# Substitutions in a minibinder against an ACB domain-containing protein

The target is an ACB domain-containing protein from leotiomyceta.

Target sequence: MSAPESPEFSKALVEVKQLTKKPSNDDLLRLYALFKIGKGFEFKKSDEPSRFSFEARAKWKAWEAAYEEEGITDPAEAQKKYVELVEELKVKYEFDANKTPE

Starting binder: QEEEEEEEEWEELDRMFIMNMADEYFKMYARALVELMEEAEEGDDEEVERELEELMRAIRRFFRRYRRYRRREAQ

Folding the sequences together gives this model.
């Protein structure tokens, strides 16, 4: 089920909560998709949410796009891409290492 | 049900997303409810009634999660 976490990935999971501006919804959905793949959740075993579960569908569709359209199927690759995305967001949204994540 | 278990750090991303989009999702749920109720009024369609029940379950799940996240954000 879960995949081993690189130290960089574990650090990025904390750093995303230390951004001083809120990321866009598109950035959040991409972070979610890469998080799911990076943690080792299997997209092929997931069920498409009800057409009425609008927020769950948005997240599932982002996961589908990363997995099926971009071909990101390896957890280690997704962890690397998550780290890269967080580094980009730290520049785009500003970052405070002293901020308490909560 | 398989993917409903979440770790704390994944829940934090979910909270950000849900709280950013809460107003839009409430509007989407309200529109879907009105549309299905109008379809149900046009006739006794068992599939439409089943869809309405499914929508109500989705609304209840969303609202429960939103209230939980709302409490954490207010603290």
């Amino acid at each position: 089920m879960s995949a081993p976490e690189s130290p960089e990935f574990s650090k990025a999971l904390v750093e995303v909560k230390q951004l001083t501006k809120k990321p866009s919804n598109d950035d959040l959905l991409r972070l979610y998709a890469l998080f799911k793949i990076g943690k080792g959740f299997e997209f092929k075993k997931s069920d498409e949410p009800s057409r009425f579960s609008f927020e769950a569908r948005a997240k599932w569709k982002a996961w589908e796009a990363a997995y099926e359209e971009e071909g990101i199927t390896d957890p280690a690759e997704a962890q690397k891409k998550y780290v890269e995305l967080v580094e980009e967001l730290k520049v785009k949204y500003e970052f405070d290492a002293n901020k308490t994540p909560e | 049900q398989e993917e409903e278990e979440e770790e704390e750090e994944w829940e934090e991303l979910d909270r950000m997303f849900i709280m950013n989009m809460a107003d839009e999702y409430f509007k989407m749920y309200a529109r879907a409810l009105v549309e299905l109720m109008e379809e149900a009024e046009e006739g006794d369609d068992e599939e439409v009634e089943r869809e309405l029940e499914e929508l109500m379950r989705a609304i209840r799940r969303f609202f429960r999660r939103y209230r939980r996240y709302r409490r954490r954000e207010a603290q």

All structures and binding effects here are computed predictions; nothing has been measured.

## E54D

Problem: Does E54D improve the fit to the target?

Solution: No, predicted binding is about unchanged, and the starting binder remains the baseline. The shorter acid on helix 2 still hydrogen-bonds to target Ser50 and rests against target Phe52.

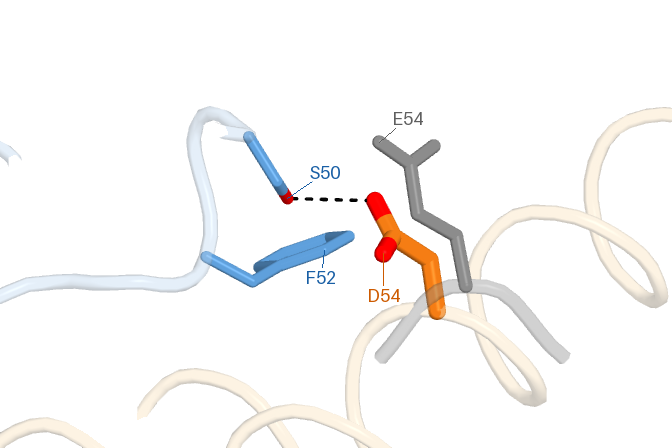
E54D beside target Ser50 and Phe52, with the old side chain gray, the new one orange and target residues blue. Throughout, dashed lines are the polar contacts of just the one model drawn; the text counts only contacts that most of the models share.

## E2Q, I18M, N20L and R61Q

Problem: Would you keep this variant or drop it?

Solution: Drop it; predicted binding suffers. Binder Leu20 trades a hydrogen bond to target Asn25 for packing against target Lys22 and Leu28. Binder Gln61 loses the bond to target Ser53, and Met18 only grazes target Glu55. The lost hydrogen bonds may outweigh the new packing.

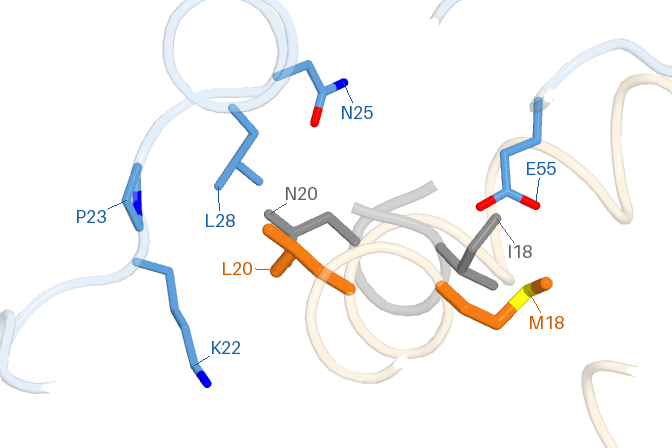
N20L and I18M with target Lys22, Asn25, Leu28 and Glu55.

## E3L, W10Q, F17M and N20Y

Problem: True or false: this variant binds less tightly than the baseline.

Solution: True, as modelled. Binder Gln10 keeps target Phe35 but loses Tyr32 and Lys36. Binder Met17 and Tyr20 reach more neighbours, though the hydrogen bond to target Asn25 disappears. Broader contact apparently does not ensure a better fit.

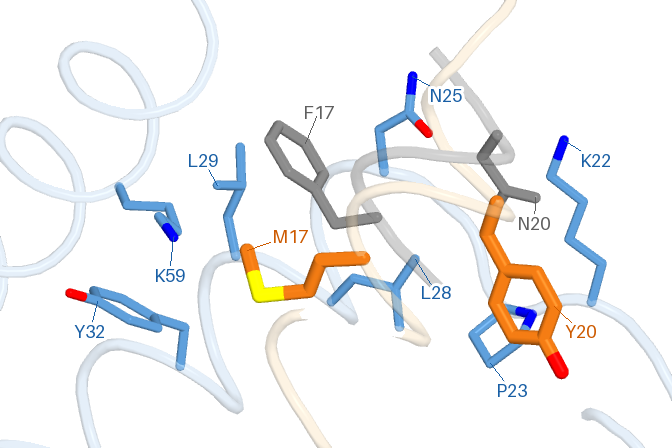
F17M and N20Y with target Lys22, Asn25, Leu28 and Tyr32.

## E12L

Problem: Suppose E12L were present. Would the binder become poorer?

Solution: No, it is predicted to bind better and becomes the baseline. On helix 1, Leu12 keeps contact with target Lys17 and adds target Glu102. Leucine plausibly suits the hydrocarbon stems of both side chains while removing a negative charge near the target's acid.

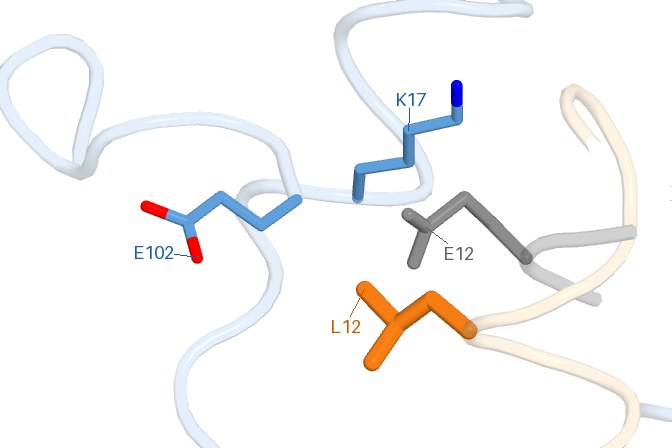
E12L with target Lys17 and Glu102.

## E2D

Problem: Does E2D improve complementarity?

Solution: No, computed binding stays level, so the baseline stands. Binder Asp2 gives up a hydrogen bond to the backbone of target Met1, suggesting that this contact between chain ends matters little.

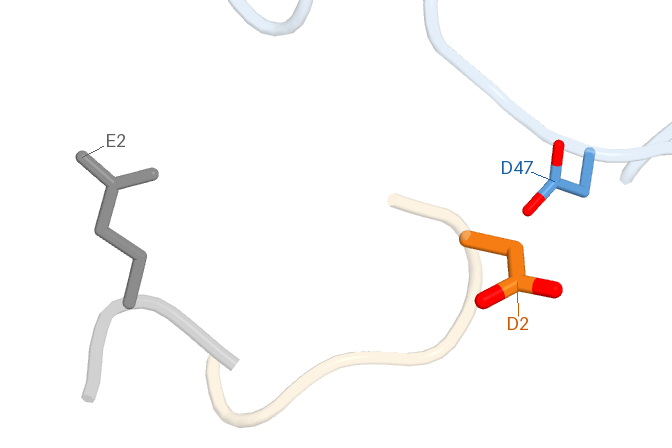
E2D with target Asp47, the old binder laid onto the new pose.

## A58Q

Problem: Would you keep A58Q or drop it?

Solution: Either way; predicted binding hardly shifts, and alanine stays. On helix 2, glutamine still meets target Phe52 and also reaches Ser50. There seems to be room for a longer side chain, but little reward.

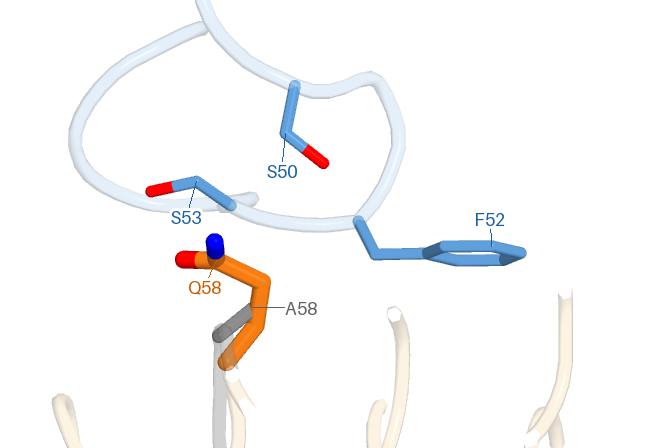
A58Q with target Ser50, Phe52 and Ser53.

## L13N, D14L, Y29F and E51D

Problem: True or false: these substitutions weaken binding.

Solution: True; predicted binding is far worse, and the binder cannot be placed reliably. In the baseline, binder Leu13 lies against target Val16 and Leu28, Asp14 pairs with target Lys59, and Tyr29 hydrogen-bonds around target Phe52. The variant removes the chemistry behind all three, so any could contribute.

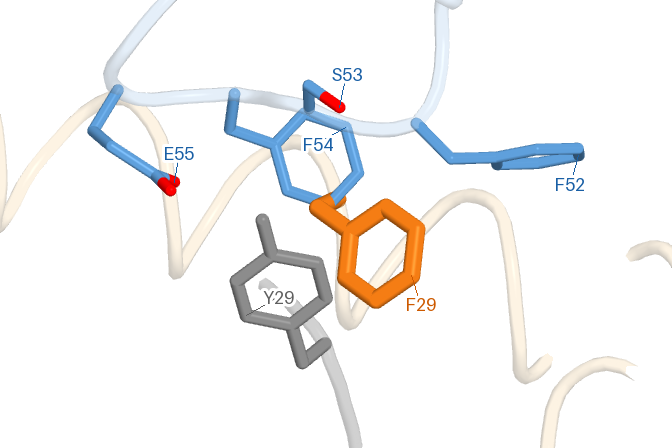
Y29F laid onto the earlier pose, with target Phe52, Phe54 and Glu55.

## W10M, E51D, E54D and R72L

Problem: Suppose these substitutions were present. Would binding be poorer?

Solution: No, predicted binding improves, and all four join the baseline. Flexible binder Met10 keeps contact with target Tyr32 and Phe35. On helix 2, Asp51 preserves the salt bridge to target Arg51, both aspartates touch target Phe52, and Leu72 makes no lasting contact. The contacts do not clearly explain the gain, and E54D alone changed little earlier.

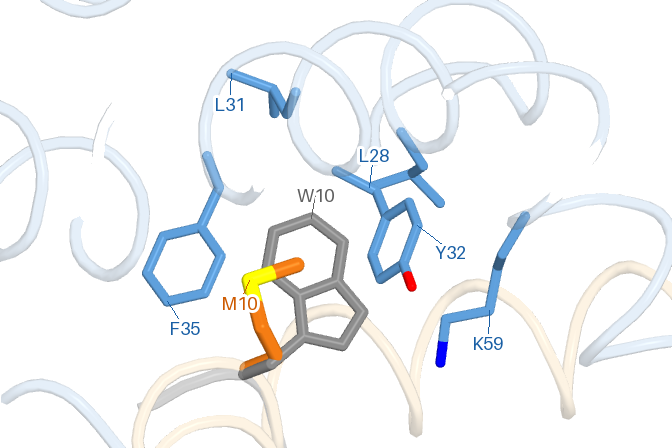
W10M with target Leu31, Tyr32 and Phe35.

## L12G, R15N, N20Y and Y29H

Problem: Does this variant improve the interface?

Solution: No, modelled binding worsens greatly. Binder Gly12 loses most of leucine's packing and may destabilize helix 1, while Tyr20 forfeits the hydrogen bond to target Asn25. The binder shifts, and its Glu9 parts from target Lys39.

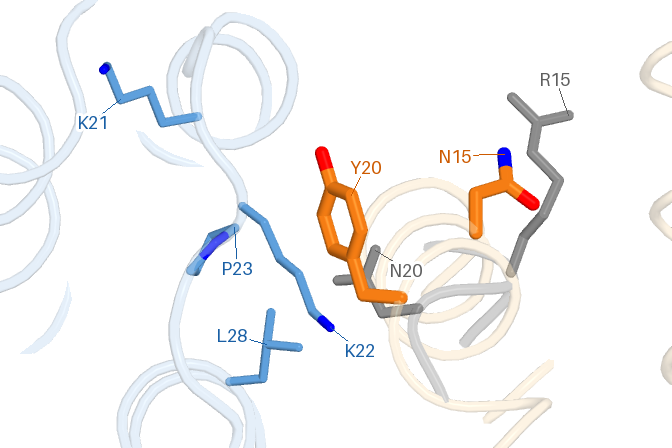
N20Y and R15N with target Lys22, Pro23 and Leu28, the old binder laid onto the new pose.

## L13P

Problem: Would you keep L13P or drop it?

Solution: Drop it; predicted binding falls sharply, with no dependable placement on the target. Binder Leu13 sits against the hydrophobic target residues Val16 and Leu31. Proline probably spoils that fit and, lacking a backbone amide hydrogen, disrupts helix 1.

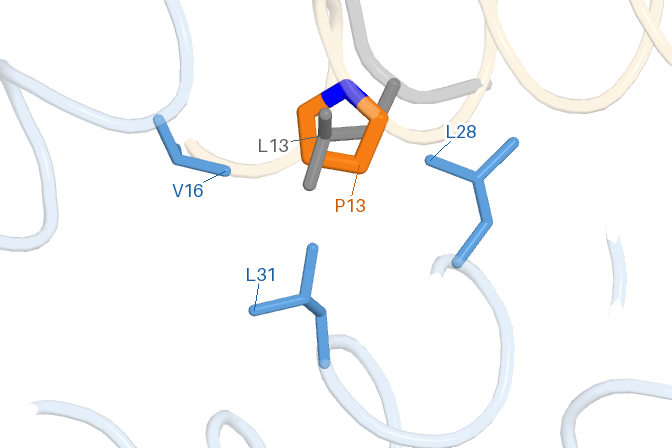
L13P with target Val16, Leu28 and Leu31.

## E2D on the current baseline

Problem: True or false: E2D now loosens binding.

Solution: False; predicted binding is roughly equal, and glutamate stays. Binder Asp2 again loses the bond to target Met1 and merely brushes target Phe41.

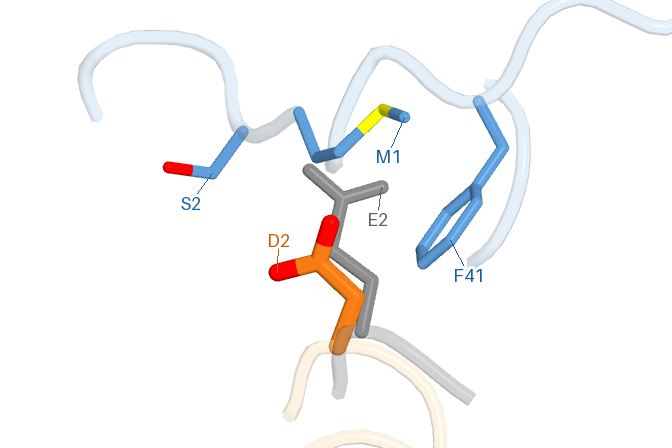
E2D with target Met1, Ser2 and Phe41.

## L12I

Problem: Suppose L12I were present. Would the binder become poorer?

Solution: No, it is expected to bind about as well, and leucine stays. Isoleucine retains target Lys17 but loses Glu102, so nonpolar character may matter more here than that particular contact.

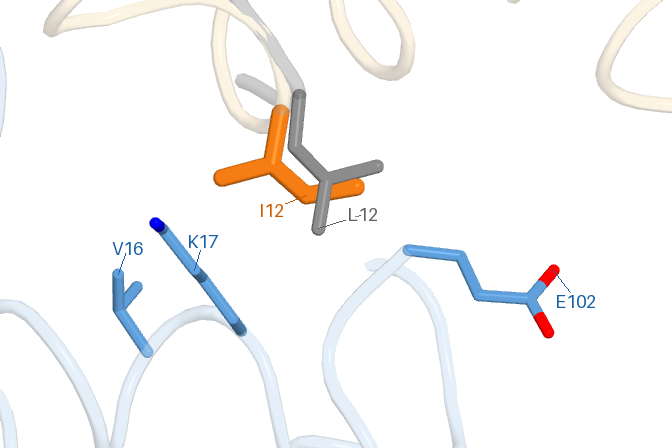
L12I with target Val16, Lys17 and Glu102.

## E5Q, R15K, Y25L and A58L

Problem: Do these substitutions improve complementarity?

Solution: No, predicted binding worsens. Binder Leu25 still touches target Phe54 and Glu55 but has no hydroxyl to bond with the target backbone. That may contribute, although binder positions 5 and 15 also lose faint contacts and Leu58 adds bulk beside target Phe52.

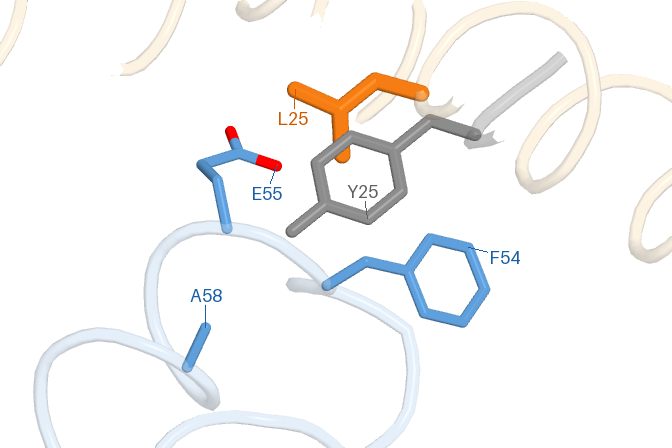
Y25L with target Phe54, Glu55 and Ala58.

## E6R, D14N, L55A and R65L

Problem: Would you keep this variant or drop it?

Solution: Drop it; computed binding suffers. Binder positions 6, 14 and 65 lose salt bridges to target Lys36, Lys59 and Glu55, respectively, and Ala55 offers target Phe52 less surface. A new bridge from binder Glu4 to target Lys36 apparently cannot compensate.

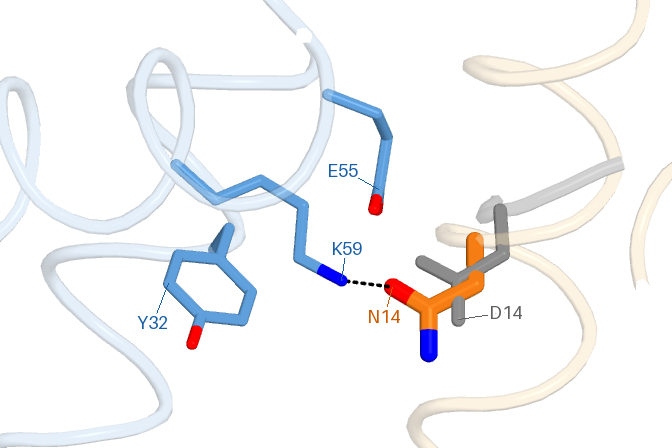
D14N with target Tyr32, Glu55 and Lys59.

## E2N, E9A, Y25E and D51Y

Problem: True or false: this variant binds less tightly than the baseline.

Solution: True, and the predicted loss is large. Binder Ala9 and Tyr51 cannot form the salt bridges to target Lys39 and Arg51. Binder Glu25 bonds to the target backbone, but replaces an aromatic ring with an acid near target Glu55, probably a poor exchange.

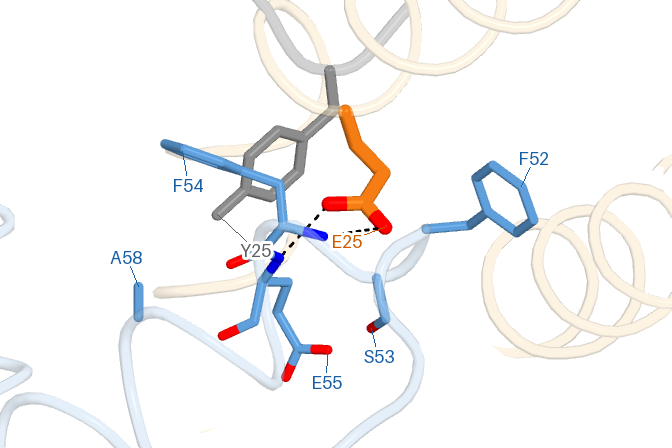
Y25E with target Phe52, Phe54 and Glu55.

## R65K

Problem: Suppose R65K were present. Would the binder become poorer?

Solution: Yes, predicted binding weakens. On helix 2, lysine loses the salt bridge to target Glu55 yet remains near the positive target Lys59. Arginine's longer reach and broader charged tip probably supply an attraction that offsets this repulsion.

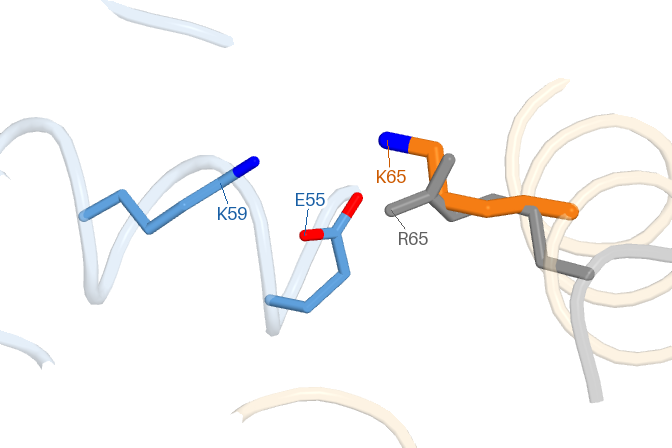
R65K with target Glu55 and Lys59.

## M10F, L13I, R15N and F17A

Problem: Does this variant improve the fit?

Solution: No, predicted binding is much worse. Binder Phe17 spans target Asn25, Leu28, Leu29 and Glu55, whereas alanine reaches only Leu28. Binder Ile13 also leaves target Val16 and Leu31 for Leu28. Poorer packing along helix 1 is a likely cause, though no substitution is isolated.

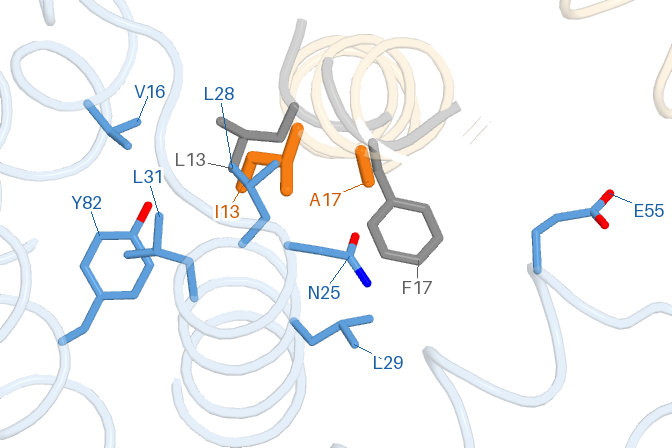
F17A and L13I with target Val16, Leu28, Leu29 and Leu31.

## The design with W10M, E12L, E51D, E54D and R72L

The best design overall carries these five substitutions. Its interface is confidently modelled, and it is predicted to bind better than the start.

Final binder: QEEEEEEEEMELLDRMFIMNMADEYFKMYARALVELMEEAEEGDDEEVERDLEDLMRAIRRFFRRYRRYRRLEAQ

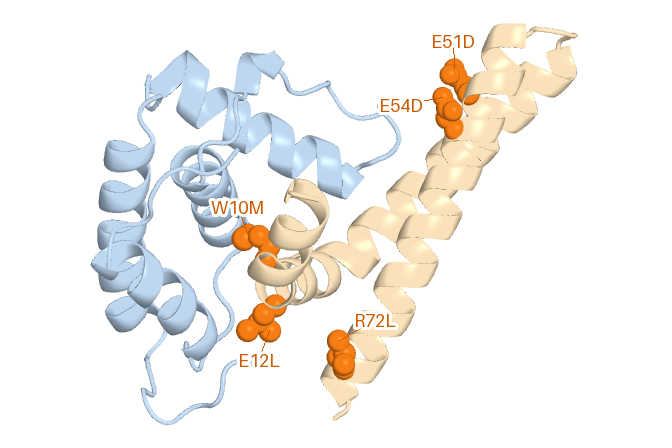
The final complex, with the target pale blue, the binder pale orange and side chains that differ from the start as orange spheres.

## What this target wants

Along binder helix 1, the predictions favor a hydrophobic face: leucine or isoleucine at 12 against target Lys17, Leu13 against target Val16 and Leu31, and Phe17 over target Leu28 and Leu29. Methionine at 10 fits beside target Tyr32 and Phe35. Binder Asn20, Tyr25 and Tyr29 add hydrogen bonds to target Asn25 and the target backbone at Phe54 and Phe52, with the tyrosine rings also providing packing.

Around that face, the predictions favor matched charges: binder acids at 6, 9, 14 and 51 for target Lys36, Lys39, Lys59 and Arg51, and arginine at 65 for target Glu55. Of these preferences, only those at 12, 13 and 65 rest on single substitutions.

Binder positions 2 and 54 tolerate aspartate, and 58 tolerates glutamine. The predictions argue against proline at 13 and lysine at 65 and, more tentatively, against shrinking the hydrophobic side chains or trading established polar contacts for extra packing.